# Shaping a Minibinder to a Response Regulatory Domain

The site on this target, a response regulatory domain-containing protein from the Bacteroidota/Chlorobiota group, posed a problem of mixed chemistry. A helical face presented leucine, alanine and methionine among serines and a glutamate, with a strand alongside. Any partner for such a surface has to cover nonpolar groups while paying for the water it strips from their polar neighbours.

Target sequence: MKMKNILFYSPDLSFCASVLMYFEKKYAVTTTNDFHQIEVFLKNSEFDMLILDSQPNEKIEQLICNIRPIPIIMTYVFTRNILTLESQIRSHVNAILYKPFDFEEMSGKIDILMAN

Starting minibinder, 90 residues: EEEESTKEDVKKVVKKKGKKLGVPEEIIEEVIEAAEKSAEAAEKVVEKYEDKLSPEQLAKARFLIRLALVLYEMVKEGEKFDFFLKEFLN

Modelled complex:
């Protein structure tokens, strides 16, 4: 069975490195800490999933509305000041993981979405 | 007197992980040198060996590219990767 490709975005380089190392044997993970590189990666390579480590914002909403349909997971800290944007993005994302979570939780969510 | 992670630390980490994964040392060293320059240069290293490596070996080489790039970026930003790498490499 062919290893699935994941694009992982986070402005946190330590998180990028941790995700890369944790999933090394299970998924082909490409990481970027540059938001503008997300669309470049998606155009130049095939990915089975996009994971966005970011609070909801207008740039995120515009991105997820304009990319081809692949499973999208968002990870962020829940706060009340994001409720309006969160409601707008929910129709475009397949799962939200609220921080804090561990890698087993992330892996489980990825596995469920990849099975469908 | 806290010491920041350096480019030499990146080279040590990537070399150690690459050897553990079974990637040929010559490819590891080319990845390290190319990733210091750019993501584009590093990808050219993988393209050079595309016909000489199995799909599994190519995946491991691409993993090393991503690792080197993120660690070099951490050095550039003045971030330390000692606590993170202690868990995965020690």
């Amino acid at each position: 069975m062919k290893m699935k490709n994941i694009l992982f975005y986070s402005p946190d380089l330590s998180f990028c490195a941790s995700v890369l190392m944790y999933f090394e044997k299970k998924y082909a993970v490409t990481t970027t800490n540059d938001f503008h590189q997300i669309e470049v990666f998606l155009k130049n390579s095939e990915f089975d999933m996009l994971i966005l480590d970011s609070q909801p914002n207008e740039k995120i909403e515009q991105l997820i509305c304009n990319i081809r349909p692949i499973p999208i997971i968002m990870t962020y800290v829940f706060t009340r000041n994001i409720l309006t944007l969160e409601s707008q993005i929910r129709s475009h994302v397949n799962a939200i993981l609220y921080k804090p979570f561990d890698f087993e939780e992330m892996s489980g969510k990825i596995d469920i979405l990849m099975a469908n | 007197e806290e010491e920041e992670s350096t480019k030499e630390d990146v080279k040590k980490v990537v070399k150690k992980k690459g050897k553990k994964l079974g990637v040929p040392e010559e490819i590891i060293e080319e990845v390290i040198e190319a990733a210091e320059k750019s993501a584009e240069a590093a990808e050219k290293v993988v393209e050079k060996y595309e016909d000489k490596l199995s799909p599994e070996q190519l995946a491991k080489a691409r993993f090393l590219i991503r690792l080197a790039l993120v660690l070099y970026e951490m050095v550039k930003e003045g971030e330390k990767f000692d606590f993170f790498l202690k868990e995965f490499l020690n």

At the start, the binder's fourth helix ran along the target from Leu13 to Glu24, while its fifth brought Phe84 and Phe88 against target Met21. All structures and changes in binding described here were computed, and none was checked by experiment.

## 1. E77K

The substitution E77K gave a predicted loss in binding. Binder Glu77, on the fourth helix, had rested against target Leu13, whereas lysine only grazed that residue and target Asn33. Elsewhere, binder Asp82 gained hydrogen bonds to target Ser14 and Ser18, but binder Leu67 left target Leu20. The charge reversal may have unsettled the fit, and the starting design was retained.

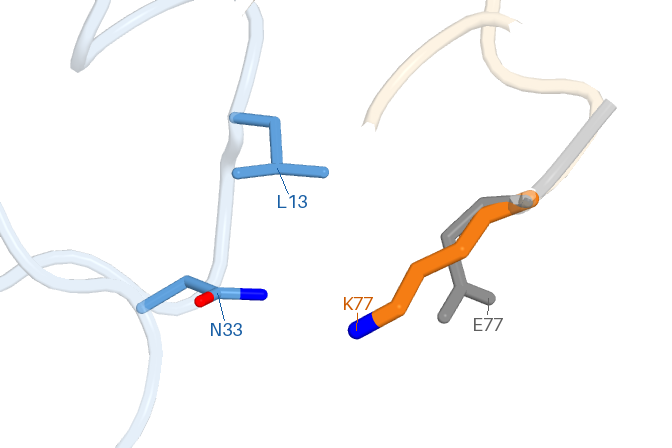
E77K beside target Leu13 and Asn33, with the old side chain in gray, the new one in orange and target residues in blue. Dashes in these pictures mark polar contacts in a single prediction; a bond that most other predictions lack is treated as absent in the text.

## 2. K17R + E79D

Together, K17R + E79D caused a large predicted loss. Binder Lys17, on the first helix, had just reached target Glu24, and binder Glu79, in a loop, had leaned on target Leu13. The variant could not be placed reliably on the target. Both charges were conserved, which suggested that side-chain shape mattered, but neither substitution could be singled out.

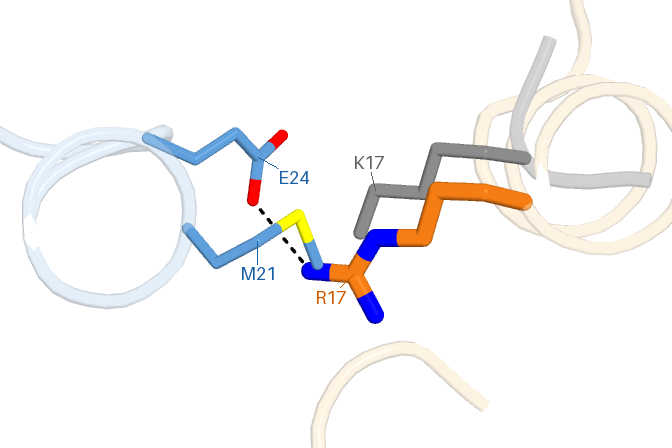
K17R with target Met21 and Glu24.

## 3. E73L + F84E

With E73L + F84E, predicted binding stayed about level. Binder Leu73 lay against target Leu13, as the glutamate had. On the fifth helix, Phe84 had covered target Ala17, Ser18 and Met21, while its replacement only brushed Ser18. The binder shifted on the target, perhaps accommodating the new charge, although the substitutions could also have offset each other. Neither was kept.

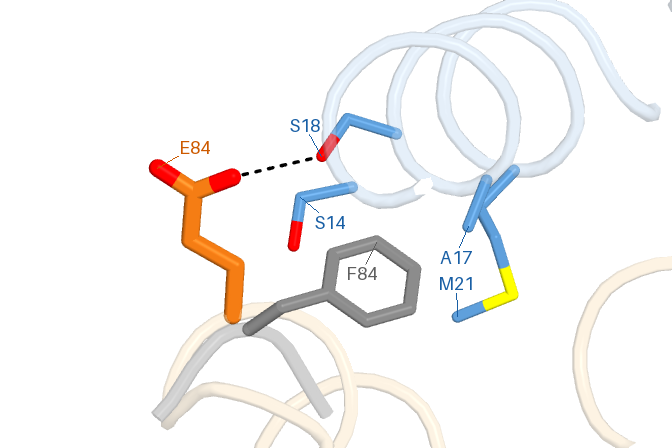
F84E with target Ser14, Ala17, Ser18 and Met21.

## 4. R66W + F84H

A large predicted loss followed R66W + F84H. Binder Arg66 had lain across target Leu20 and Thr30, and binder Phe84 against the target helix. No dependable complex emerged for the variant. A rigid indole might have crowded the strand, or a more polar imidazole might have suited the helix poorly, but the trial did not separate these possibilities.

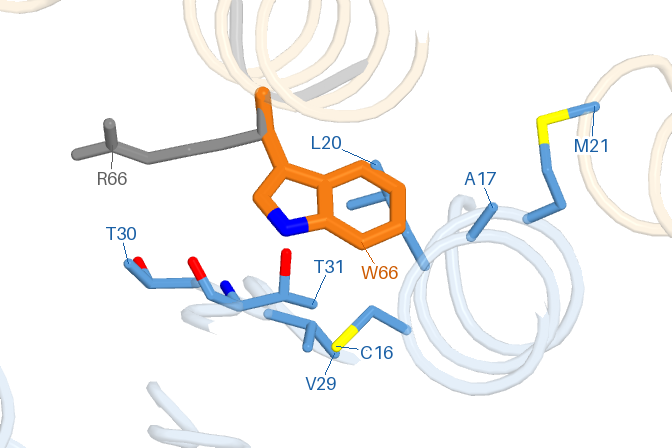
R66W, with the variant laid onto the earlier design's pose, near target Leu20, Met21, Val29 and Thr30.

## 5. A59R + R66K

The pair A59R + R66K brought a predicted gain. On the binder's fourth helix, Ala59 had made no lasting contact. Arginine reached target Met3 and formed both a salt bridge with target Glu24 and a hydrogen bond to its backbone. Binder Lys66 preserved the contacts with target Leu20 and Thr30, added target Val29, and hydrogen-bonded to the Val29 backbone and to Thr30.

The binder's first helix also engaged, with Lys17 meeting target Met21 and Leu21 meeting target Glu24. Long, flexible cations plausibly suited this region because their stems can cover nonpolar atoms while their tips donate hydrogen bonds. Each substitution's share was unknown, and both entered the best design so far.

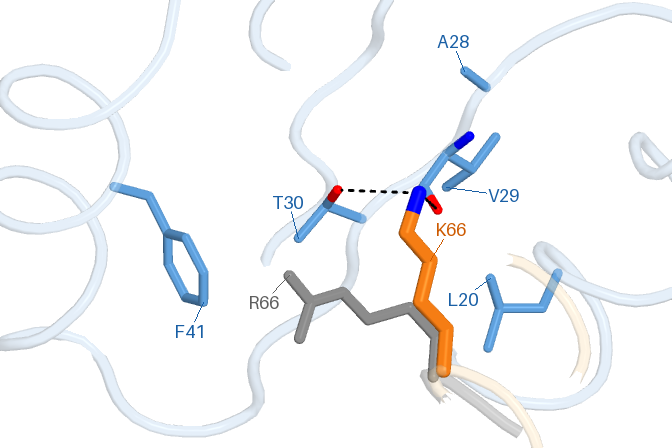
R66K with target Leu20, Ala28, Val29, Thr30 and Phe41.

## 6. L71R

L71R led to a large predicted loss. Binder Leu71, on the fourth helix, had only skimmed target Ala17, yet the arginine variant had no credible bound arrangement. So marginal a contact hardly explained the result. Leucine may have supported the binder's own core, or arginine may have brought charge too near a nonpolar patch.

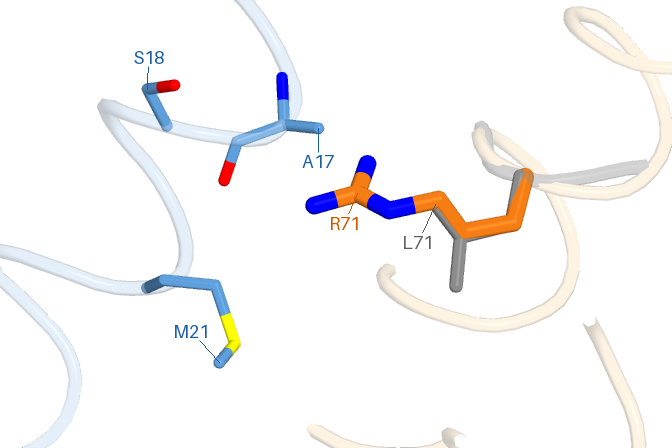
L71R, with the variant superimposed on the earlier design's pose, near target Ala17, Ser18 and Met21.

## 7. E77S

Predicted binding was essentially unchanged by E77S, which was not adopted. Serine scarcely reached target Leu13, so the packing supplied by binder Glu77 appeared dispensable. Lysine had given up the same contact in the first trial, suggesting that its charge or length had been the difficulty.

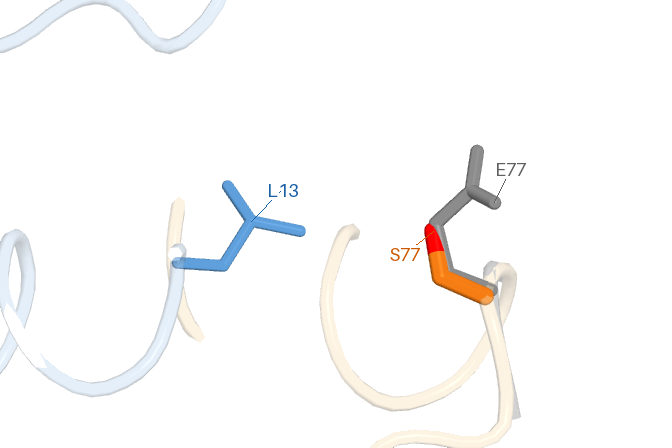
E77S beside target Leu13.

## 8. L21E + L71V

Combining L21E + L71V produced a large predicted loss. Binder Leu21 had rested on target Glu24, and glutamate put a second negative charge there. Binder Lys17 also lost its salt bridge to that residue and its contact with target Met21, while binder Val71 fell short of the target. Repulsion was a likely cause, though the smaller valine may have contributed.

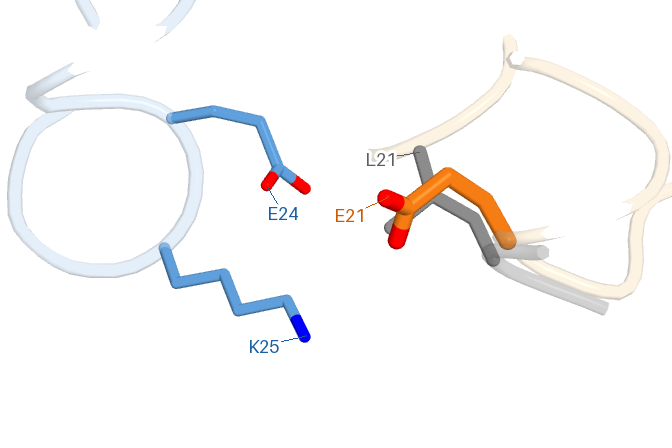
L21E with target Glu24 and Lys25.

## 9. F84L

F84L yielded a predicted gain and was carried forward. In the best design so far, binder Phe84 had touched target Ser18 and Met21; leucine settled against target Ala17 instead. Binder Phe88 now extended to target Ser18 and Tyr22, and binder Leu89 reached target Met21. The smaller side chain seemed to let its neighbours fit more closely, outweighing the loss of binder Asp82's hydrogen bonds to target Ser14 and Ser18.

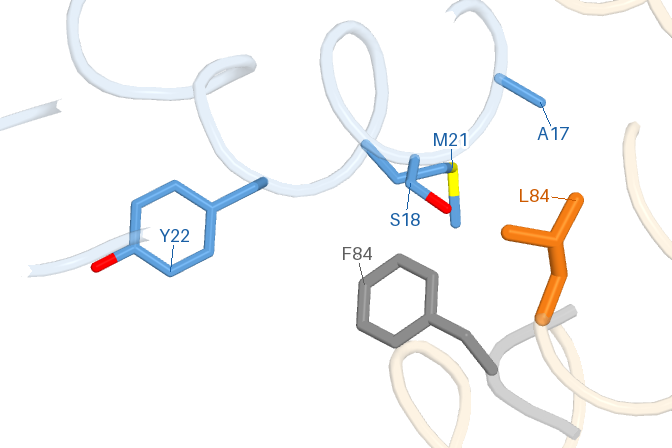
F84L with target Ala17, Ser18, Met21 and Tyr22.

## 10. M74N

For M74N, the prediction was a large loss. Binder Met74, on the fourth helix, had covered target Leu13 and Ser14, and with asparagine the binder's placement became uncertain. A short polar amide probably could not replace methionine's pliable, nonpolar surface against the target leucine.

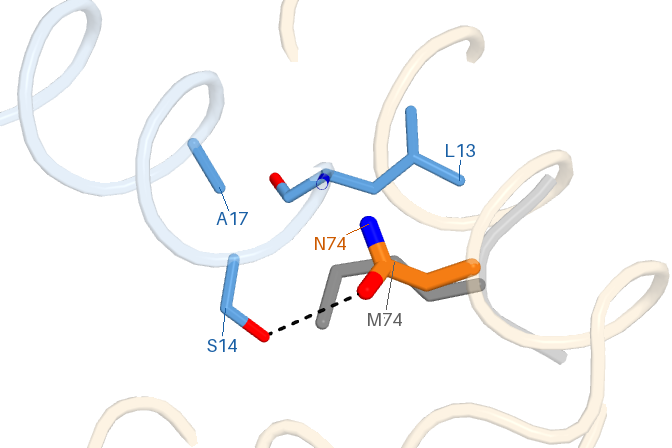
M74N with target Leu13, Ser14 and Ala17.

## 11. F88L

F88L made little difference to predicted binding. Binder Phe88 had spanned target Ser18, Met21 and Tyr22. Leucine held only the methionine, from which binder Leu89 withdrew. Nonpolar contact with target Met21 may therefore have been this position's main contribution. Phenylalanine stayed in the design.

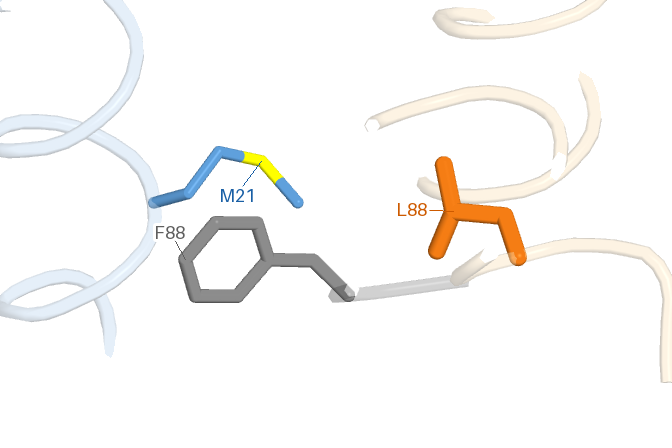
F88L beside target Met21, with the old binder laid onto the new pose.

## 12. L85Y

A predicted gain came with L85Y, which joined the best design so far. Neither leucine nor tyrosine at this position on the binder's fifth helix touched the target consistently, so the contacts offered no explanation. Tyrosine might have steadied the helix within the binder.

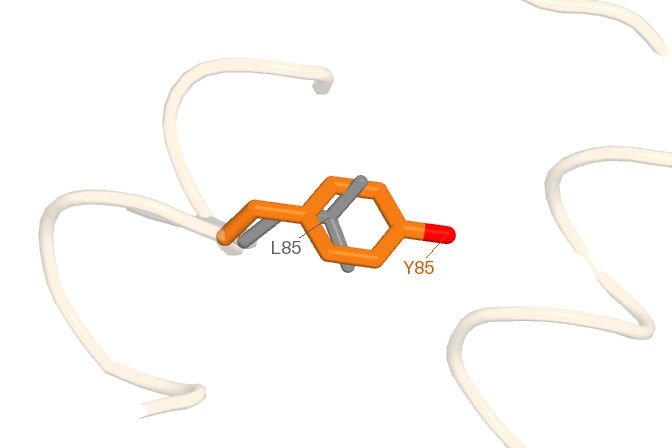
L85Y, with no target residue close enough to be drawn.

## 13. K17L + F83I

K17L + F83I resulted in a predicted loss. Binder Lys17 had lain against target Met21 and Glu24, forming a salt bridge with the latter, and binder Phe83 had touched target Ser14. Neither replacement maintained contact. New packing of binder Leu67 on target Ala17 and binder Val70 on target Leu13 apparently did not compensate. The missing ion pair was a plausible cause, but so was the missing ring.

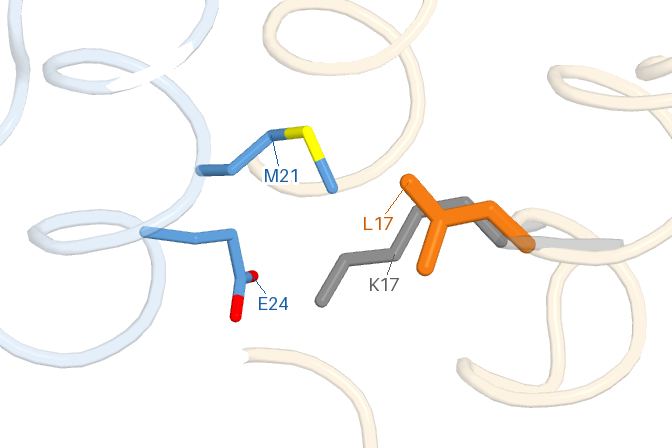
K17L with target Met21 and Glu24.

## 14. E43D + L58V

The prediction for E43D + L58V was neutral, and the pair was set aside. These positions, on the binder's third and fourth helices, had no persistent contact with the target before or after. Shortening them while preserving their chemical character appeared to be tolerated.

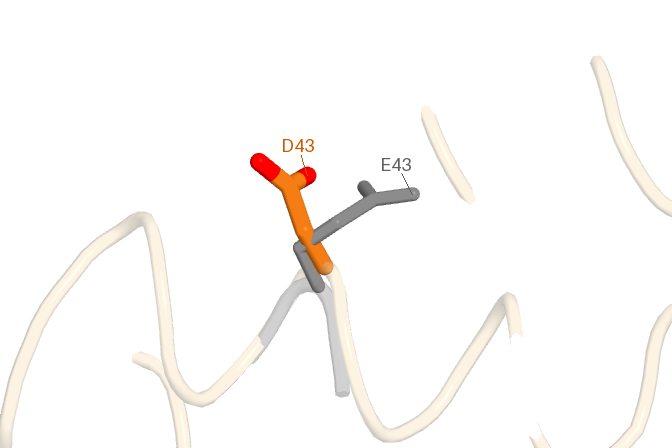
E43D, with no target residue near enough to show.

## 15. L21H

L21H gave a large predicted loss. Binder His21 still touched target Glu24 and added a hydrogen bond to it, but binder Arg59 lost its salt bridge to that glutamate. Histidine may have displaced a more valuable partner. As in the trial containing L21E, a polar residue here coincided with a broken ion pair nearby.

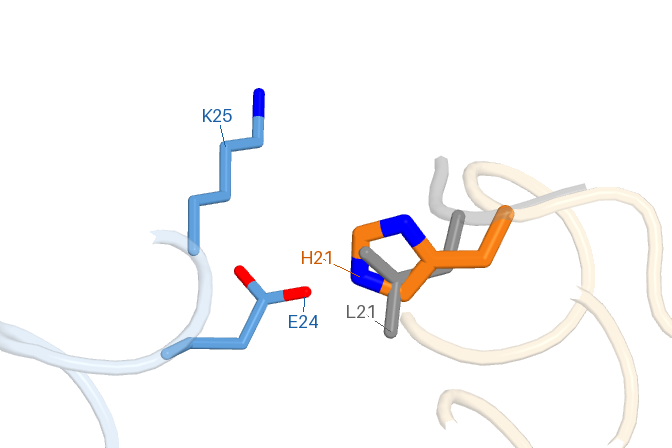
L21H with target Glu24 and Lys25.

## 16. I28V

I28V left predicted binding much as it was and was not retained. Neither side chain, on the binder's second helix, engaged the target steadily, and the fold presumably absorbed the removal of one methyl group.

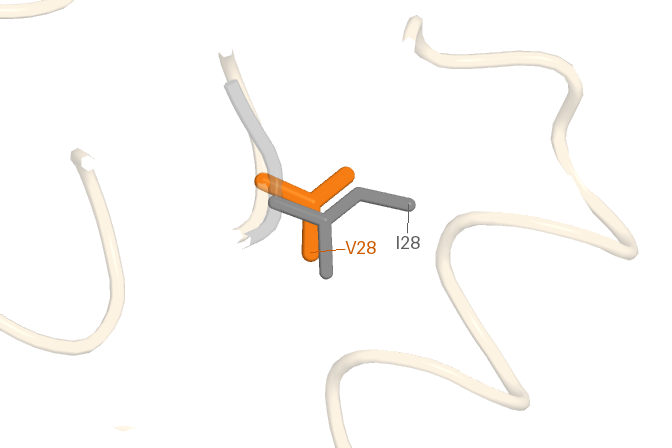
I28V, with no target residue within drawing distance.

## What the target wants from a binder

The best design overall carried A59R + R66K + F84L + L85Y. It showed a large predicted gain over the start, with a confidently modelled interface.

Final sequence: EEEESTKEDVKKVVKKKGKKLGVPEEIIEEVIEAAEKSAEAAEKVVEKYEDKLSPEQLRKARFLIKLALVLYEMVKEGEKFDFLYKEFLN

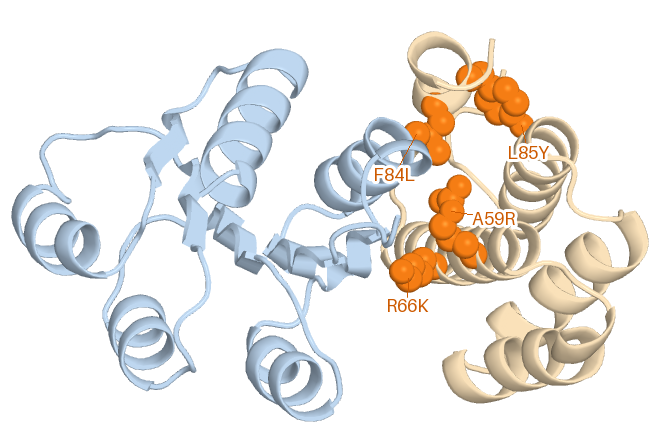
The whole final complex, with the target in pale blue, the binder in pale orange and side chains that differ from the start as orange spheres.

The predictions favored nonpolar cover along the target helix. Binder Met74 lay over target Leu13 and Ser14, while binder Phe63, Leu67, Val70, Phe88 and Leu89 covered the patch around target Ala17, Leu20 and Met21. Leucine was preferred to phenylalanine at binder position 84, either served at 88, and tyrosine was preferred at 85 for reasons that remained unclear.

At the polar margins, they favored long cations: binder Lys17 and Arg59 paired with target Glu24, with nonpolar binder Leu21 alongside, and binder Lys66 donated hydrogen bonds to target Val29 and Thr30. They disfavored polar replacements for binder Leu21 or Met74, arginine at binder position 71 and lysine at 77. Around target Glu24, preserving the salt bridges appeared to matter more to predicted binding than adding a hydrogen bond.